Biochemist: The target is a DUF1292 domain-containing protein from Veillonella: MATDAILDFYDALDFEIIDFDGYDTLFVELLDDGTYATVSDDDGHMPDTLDTPIVFNVYDDTDSFQWSVSLNDSHQLQALLEEHTSTEDFLNALQMIRTENIENYQ

The starting minibinder is: SYEGLSKGEKEEVRKILKKNAKIARKILWNLHQGLEKIARMRREVNVLIKQYGSEKLKEIRDLLKETLDGVKEAFEEMAKVFDMLMEEIKKL

The two are predicted to dock like this:
């Protein structure tokens, strides 16, 4: 169950609650072309706390899953949104984190 | 073509295709989560290689790279499956 603290935090970041595949899901539109995102925990559910790891999930206008990125917690997401004033810069920053998560080898 | 199907028959086909599209989308999400987990495994094994220099650990690291590449390929193919399912749904 999402708490008022979770709902207030994400509402302040312009997320909505939508019905996604039968579940209440944090949702935001990203681009004018219909690209949108959802936020979940590492099991694909609504996060229980702001300190739990989350996944930022990107879909296109046909509801096709494009990519996702794991973040340490909701506070990291907030910081990234505050740090980047354009949606494209924000998404580029997430893609860099994704690349580090997946492709950063020595 | 679906043009010869009754309204009820089209609805049944649409329901099955939508169910499978949702399954494909969930598989894509899980495959992507796998990419992050395998990459984490490689980083942790790499730390151990630097500490102990084990040739067996280097073999494990190499196999994890091959596994990571295989998961990336599976993701790409499943994405095609999803797109094809969505195209069929539009025909109904």
């Amino acid at each position: 169950m999402a708490t008022d603290a979770i709902l207030d935090f994400y509402d302040a970041l312009d997320f909505e609650i939508i019905d996604f595949d039968g579940y209440d899901t944090l949702f935001v539109e990203l681009l004018d072309d219909g690209t949108y995102a959802t936020v979940s925990d590492d099991d694909g559910h609504m996060p229980d706390t702001l300190d739990t790891p989350i996944v930022f999930n990107v879909y296109d206008d046909t509801d096709s899953f494009q990519w996702s990125v794991s973040l340490n917690d909701s506070h990291q997401l907030q910081a990234l949104l505050e740090e980047h004033t354009s949606t494209e810069d924000f998404l580029n920053a997430l893609q860099m984190i994704r690349t580090e998560n997946i492709e950063n080898y020595q | 073509s679906y043009e010869g199907l009754s309204k009820g028959e089209k609805e049944e086909v649409r329901k099955i295709l939508k169910k499978n599209a949702k399954i494909a989308r969930k598989i894509l999400w899980n495959l992507h989560q796998g990419l992050e987990k395998i990459a984490r495994m490689r980083r942790e094994v790499n730390v151990l290689i630097k500490q102990y220099g084990s040739e067996k650990l280097k073999e494990i690291r190499d196999l994890l790279k091959e596994t990571l590449d295989g998961v990336k390929e599976a993701f790409e193919e499943m994405a095609k499956v999803f797109d094809m399912l969505m195209e069929e749904i539009k025909k109904l």

Structural biologist: All structures and binding effects here are computed predictions rather than measurements.

Biochemist: Does the binder lose affinity with the first swap, H32→D?

Structural biologist: No, it gains a great deal of predicted affinity and becomes the reference, the design we build on and compare against. In binder helix 1, histidine touches target F65 and hydrogen-bonds to target S68 and R98. Aspartate keeps those partners, adds a bond to the S68 backbone and forms a salt bridge with R98. Pairing a negative side chain with that arginine probably drives the gain.

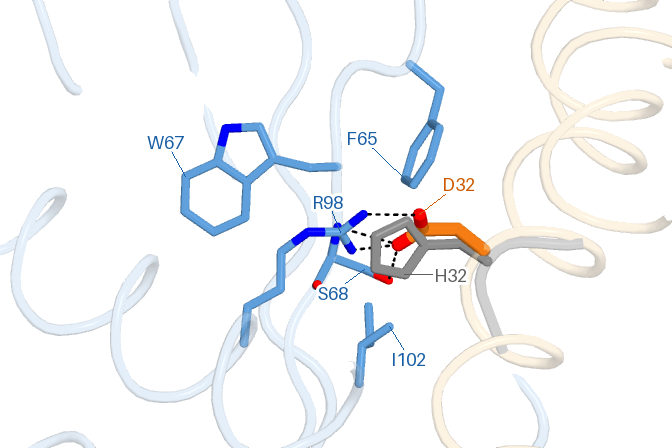
H32→D near target F65, S68 and R98, with the old side chain gray, the new one orange and target residues blue. Throughout, dashed lines are the polar contacts of just the one model drawn; only those that persist from model to model count as bonds in the text.

Biochemist: How does binding shift, if at all, with D32→Q + R43→H?

Structural biologist: Predicted binding shifts sharply downward, and no reliable bound structure emerges. Neutral glutamine cannot keep the salt bridge to target R98. Further along helix 1, histidine may be too short to reach the backbone of target N101 and N104 as arginine does. Either swap could be responsible.

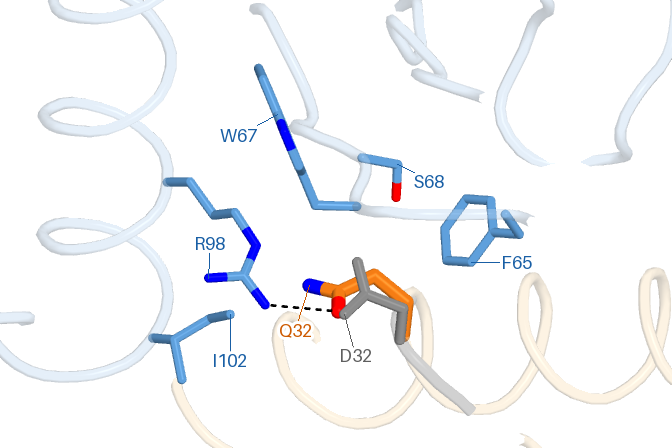
D32→Q near target F65, S68 and R98.

Biochemist: Would you expect R25→Y + F75→I to loosen the binder's hold?

Structural biologist: Yes, the modelled hold loosens greatly, leaving the binder's placement uncertain. In the reference, R25 on helix 1 pairs with target D21, and F75 on helix 2 rests against target F65. Tyrosine gives up the charge and isoleucine the aromatic ring, so both contacts may suffer.

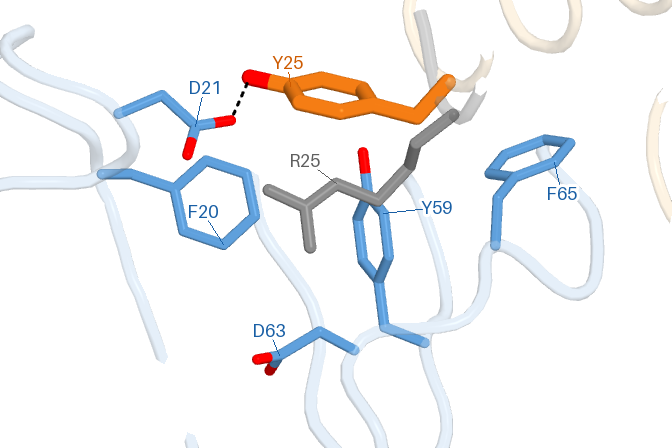
R25→Y among target D21, Y59 and D63.

Biochemist: Does Q33→R + L35→M cost affinity?

Structural biologist: No, predicted affinity rises, and this becomes the reference. Both swaps are in helix 1. Arginine retains glutamine's contacts with target V55, S68 and S70 and adds a salt bridge to target D42, which binder K37 now also reaches. That plausibly outweighs sitting near the target's positive R98. Methionine meets target I102 as leucine does, and may contribute too.

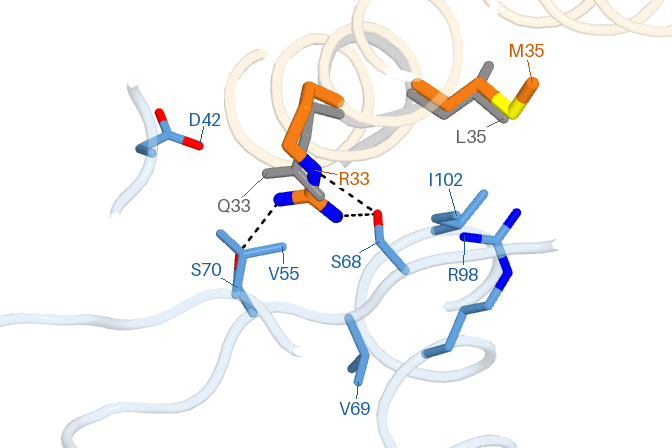
Q33→R + L35→M with target D42, V55, R98 and I102.

Biochemist: Can you tell me how binding moves with A39→L + F82→H?

Structural biologist: Far downward in the prediction, with no trustworthy complex to inspect. Binder A39, on helix 1, lies against target I102, where leucine may not fit. Binder F82, on helix 2, covers target D63 and S64, which a smaller, more polar ring may do less well.

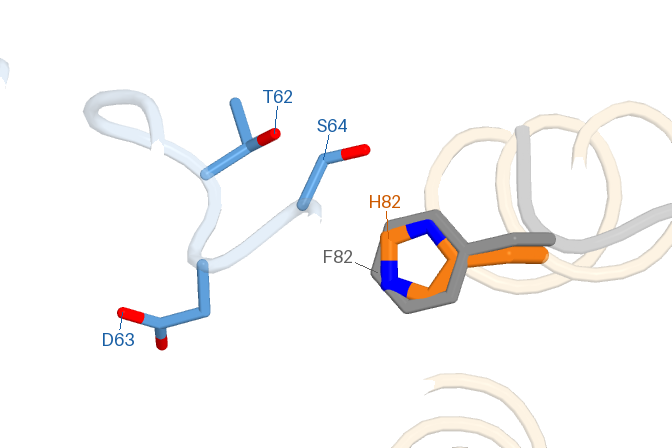
F82→H beside target T62, D63 and S64.

Biochemist: Should G34→A + R42→I loosen the hold?

Structural biologist: No, the computed hold is about unchanged, so the reference stays. On helix 1, neither glycine nor alanine at 34 has a steady target partner. Isoleucine at 42 leans on target Y105 as arginine does, suggesting that this contact needs no charge.

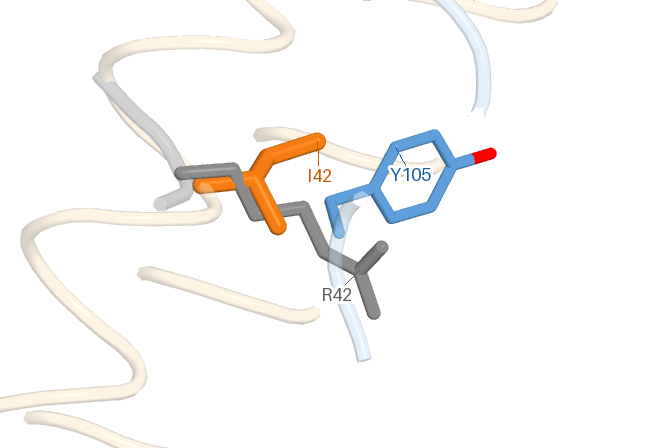
R42→I beside target Y105.

Biochemist: Does the W29→I + R43→N variant lose affinity?

Structural biologist: Yes, much predicted affinity is lost, and the binder cannot be placed reliably. Its W29, on helix 1, spans target D43, G44 and F65 and hydrogen-bonds to target N57. Isoleucine has neither the broad ring nor a side-chain donor. Asparagine at 43 may also fall short of the target backbone that arginine reaches.

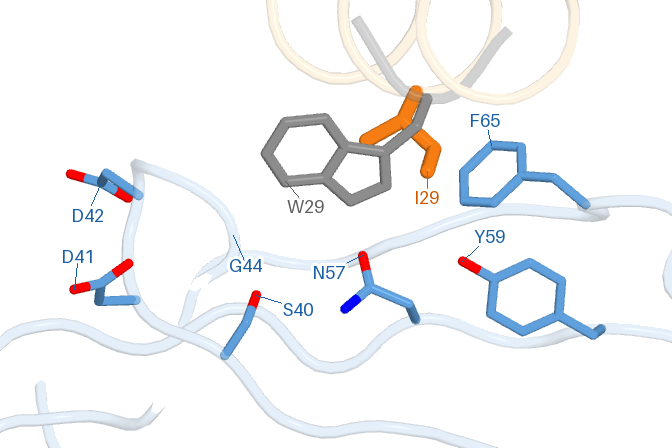
W29→I among target G44, N57 and F65.

Biochemist: Does binding shift with L28→F + K37→M?

Structural biologist: It is predicted to fall steeply. On helix 1, phenylalanine touches target F65 just as leucine does, but methionine drops lysine's salt bridge to target D42. Binder R33 loses its D42 bridge too, and binder W29 leaves target D43, although binder K50 gains a bond to target Q106. Lost charge pairing is a plausible cause, but so is extra bulk at 28.

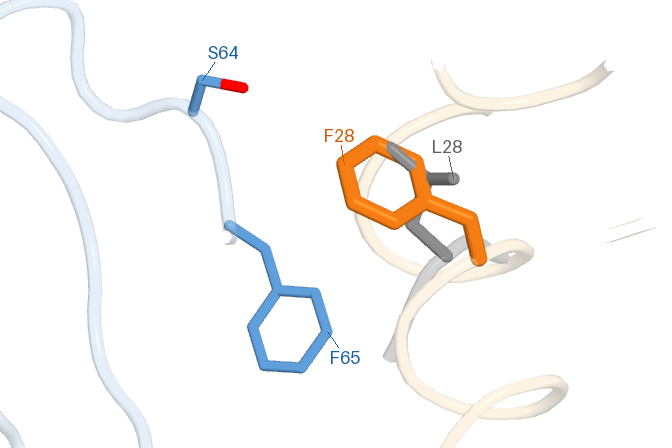
L28→F near target S64 and F65.

Biochemist: Would W29→H + D83→G weaken the grip?

Structural biologist: Yes, the modelled grip weakens. Histidine keeps the bond to target N57 and contact with F65, but no longer covers target D43 and G44, and both bridges to target D42 disappear. The smaller ring may support that loop less well. Binder D83 only grazes target S64, though glycine, which makes no steady contact, could destabilize helix 2.

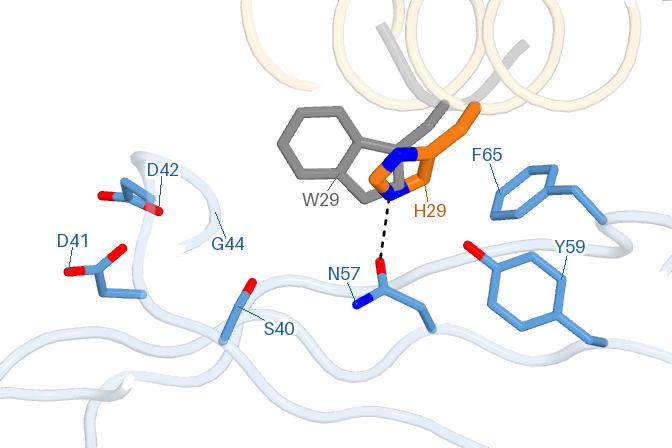
W29→H among target D42, G44, N57 and F65.

Biochemist: Is affinity lost with F82→R + M86→V?

Structural biologist: No, predicted affinity improves, making this the reference. Arginine keeps phenylalanine's contact with target S64, gives up target D63 and hydrogen-bonds to the backbone of target F65. A turn along helix 2, valine settles against target T62, which methionine only brushes. A long hydrogen-bond donor and a compact hydrophobic group seem to suit this loop, though their contributions aren't separated.

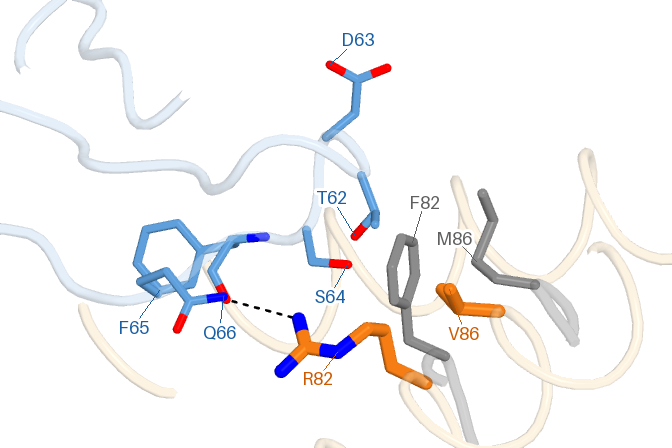
F82→R + M86→V along target T62, S64 and F65.

Biochemist: What shift, if any, comes with R42→L?

Structural biologist: Essentially none is predicted, and the reference stands. Leucine makes fuller contact with target Y105 than arginine does, and binder N46 and L68 also engage that tyrosine. The contacts don't explain why this brings no benefit.

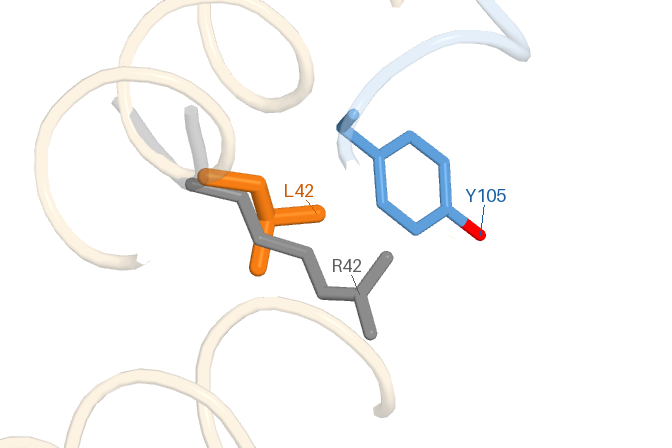
R42→L beside target Y105.

Biochemist: Would you expect a looser hold from N46→D + R82→H?

Structural biologist: Yes, the computed hold loosens. Histidine bonds to target S64 but lacks arginine's bond to the target F65 backbone, perhaps for want of reach. On helix 1, aspartate loses asparagine's faint contacts with target Y105 and Q106. Binder R25 also loses its backbone bond to target D63, and binder M35 leaves target I102, so the cost may be spread out.

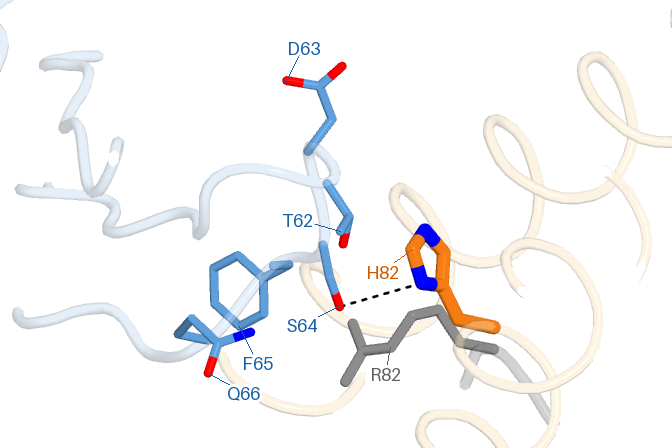
R82→H near target S64 and F65.

Biochemist: Does K50→H reduce affinity?

Structural biologist: No, predicted affinity is roughly preserved, and we keep the reference. This helix 1 lysine only skims target Q106, and histidine finds no lasting partner, so there seems little to lose.

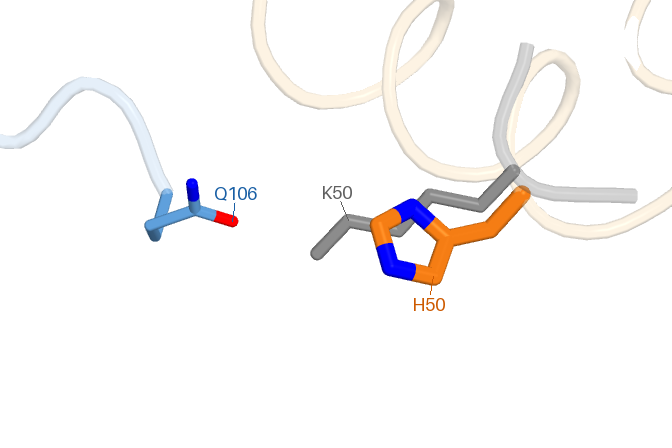
K50→H near target Q106.

Biochemist: How does binding respond to R25→P + R33→I?

Structural biologist: It drops a long way in the prediction. Binder R25 lies against target F20 and Y59, pairs with D21 and bonds to the D63 backbone. Proline scarcely reaches target D63 and F65, and may distort the helix. Isoleucine at 33 still meets target V55 but cannot make arginine's polar links to target D42, S68 and S70. Both losses probably matter.

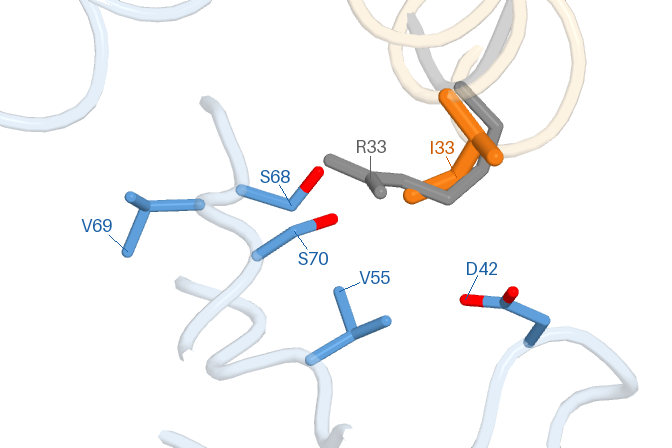
R33→I among target D42, V55, S68 and S70.

Biochemist: Would R40→K loosen the hold?

Structural biologist: No, the expected hold is much the same, so the reference remains. Both side chains are positive, and neither engages the target steadily from this spot on helix 1.

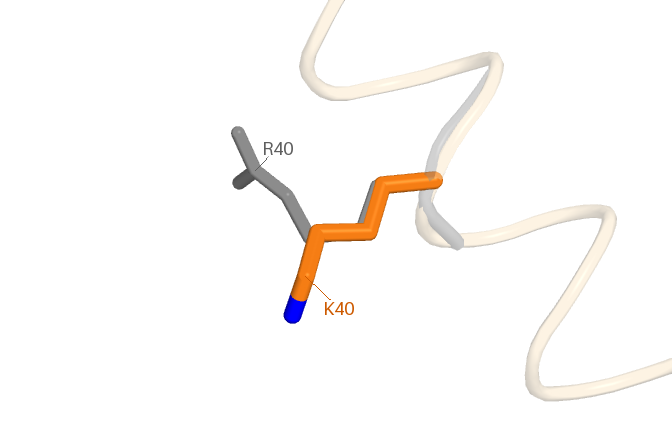
R40→K, with no target residue close enough to be drawn.

Biochemist: Does the M35→I + F75→I variant give up affinity?

Structural biologist: Yes, predicted affinity falls. Isoleucine at 35 preserves the contact with target I102, whereas at 75 it loses target F65. The salt bridge from binder K72 to target E103 goes too. I suspect position 75 needs phenylalanine's reach, though the swap at 35 may share the blame.

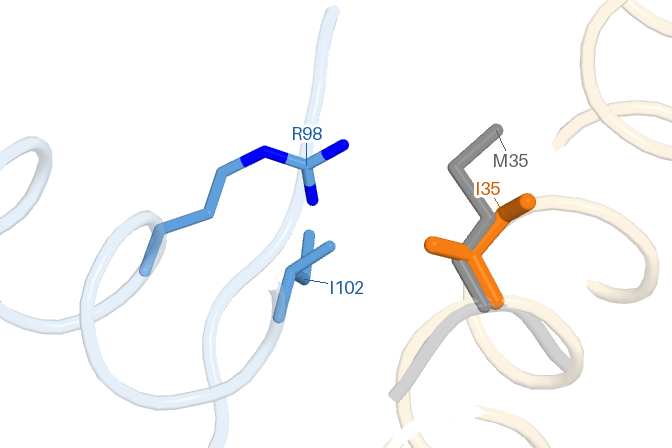
M35→I near target R98 and I102.

Biochemist: Can you say whether binding shifts with R40→K + R42→L?

Structural biologist: Modelled binding hardly shifts, matching each swap alone, and neither is carried forward. Position 40 still lacks a steady partner, while binder L42, N46 and L68 again gather around target Y105 without evident benefit.

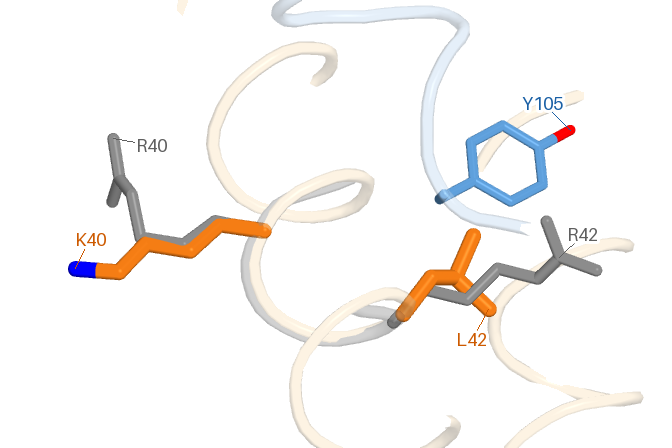
R40→K + R42→L with target Y105.

Biochemist: Do you expect W29→N to slacken the grip?

Structural biologist: Yes, the predicted grip is far weaker. Asparagine still bonds to target N57 and touches F65, but loses target D43 and G44, while binder R33 and K37 both let go of target D42. This swap comes alone and echoes the histidine variant, suggesting that tryptophan's broad surface matters beyond its hydrogen bond.

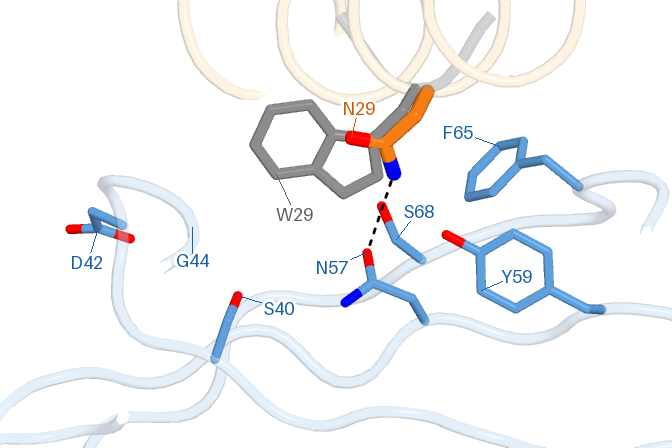
W29→N among target D42, G44, N57 and F65.

Biochemist: Does affinity suffer with L28→V + E36→T?

Structural biologist: Yes, the predicted loss is large, with no dependable bound arrangement. On helix 1 of the reference, L28 only grazes target F65, whereas E36 hydrogen-bonds to target S70 and N101 and touches I102. Threonine is probably too short to span those partners, though valine's effect isn't isolated, and both favor helices less than the residues they replace.

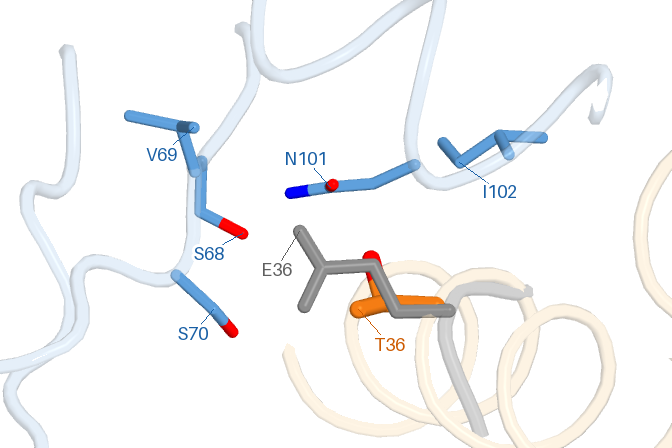
E36→T near target S70, N101 and I102.

Biochemist: Which design comes out best overall?

Structural biologist: The one carrying H32→D + Q33→R + L35→M + F82→R + M86→V. It is predicted to bind far better than the start, with a confidently modelled interface. Its sequence is: SYEGLSKGEKEEVRKILKKNAKIARKILWNLDRGMEKIARMRREVNVLIKQYGSEKLKEIRDLLKETLDGVKEAFEEMAKVRDMLVEEIKKL

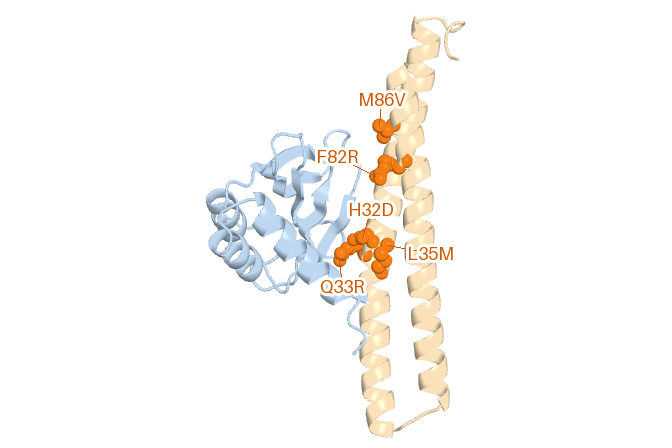
The whole final complex, with the target pale blue, the binder pale orange and side chains that differ from the start as orange spheres.

Biochemist: So what does this target want from a binder?

Structural biologist: The predictions favor an interface carried mainly by helix 1. Single swaps give the clearest support for aspartate at 32, facing target S68 and R98, and tryptophan at 29, stretching from target F65 to the loop around G44. Paired swaps and contacts point to positive side chains at 25 for target D21 and at 33 and 37 for target D42. They also favor glutamate at 36 for target S70 and N101, with methionine at 35 and a small residue at 39 against target I102. Arginine at 43 supplies a bond to the target's backbone.

On helix 2, they favor phenylalanine at 75, arginine at 82 and valine at 86, all along the target loop from T62 to F65. Binder positions 34, 40, 42 and 50 tolerate the swaps tried but offer no clear gain. The predictions argue against shrinking the aromatic side chains at 29 and 75, removing matched charges, shortening the long polar side chains that bond to the target, or putting proline in the binding helix.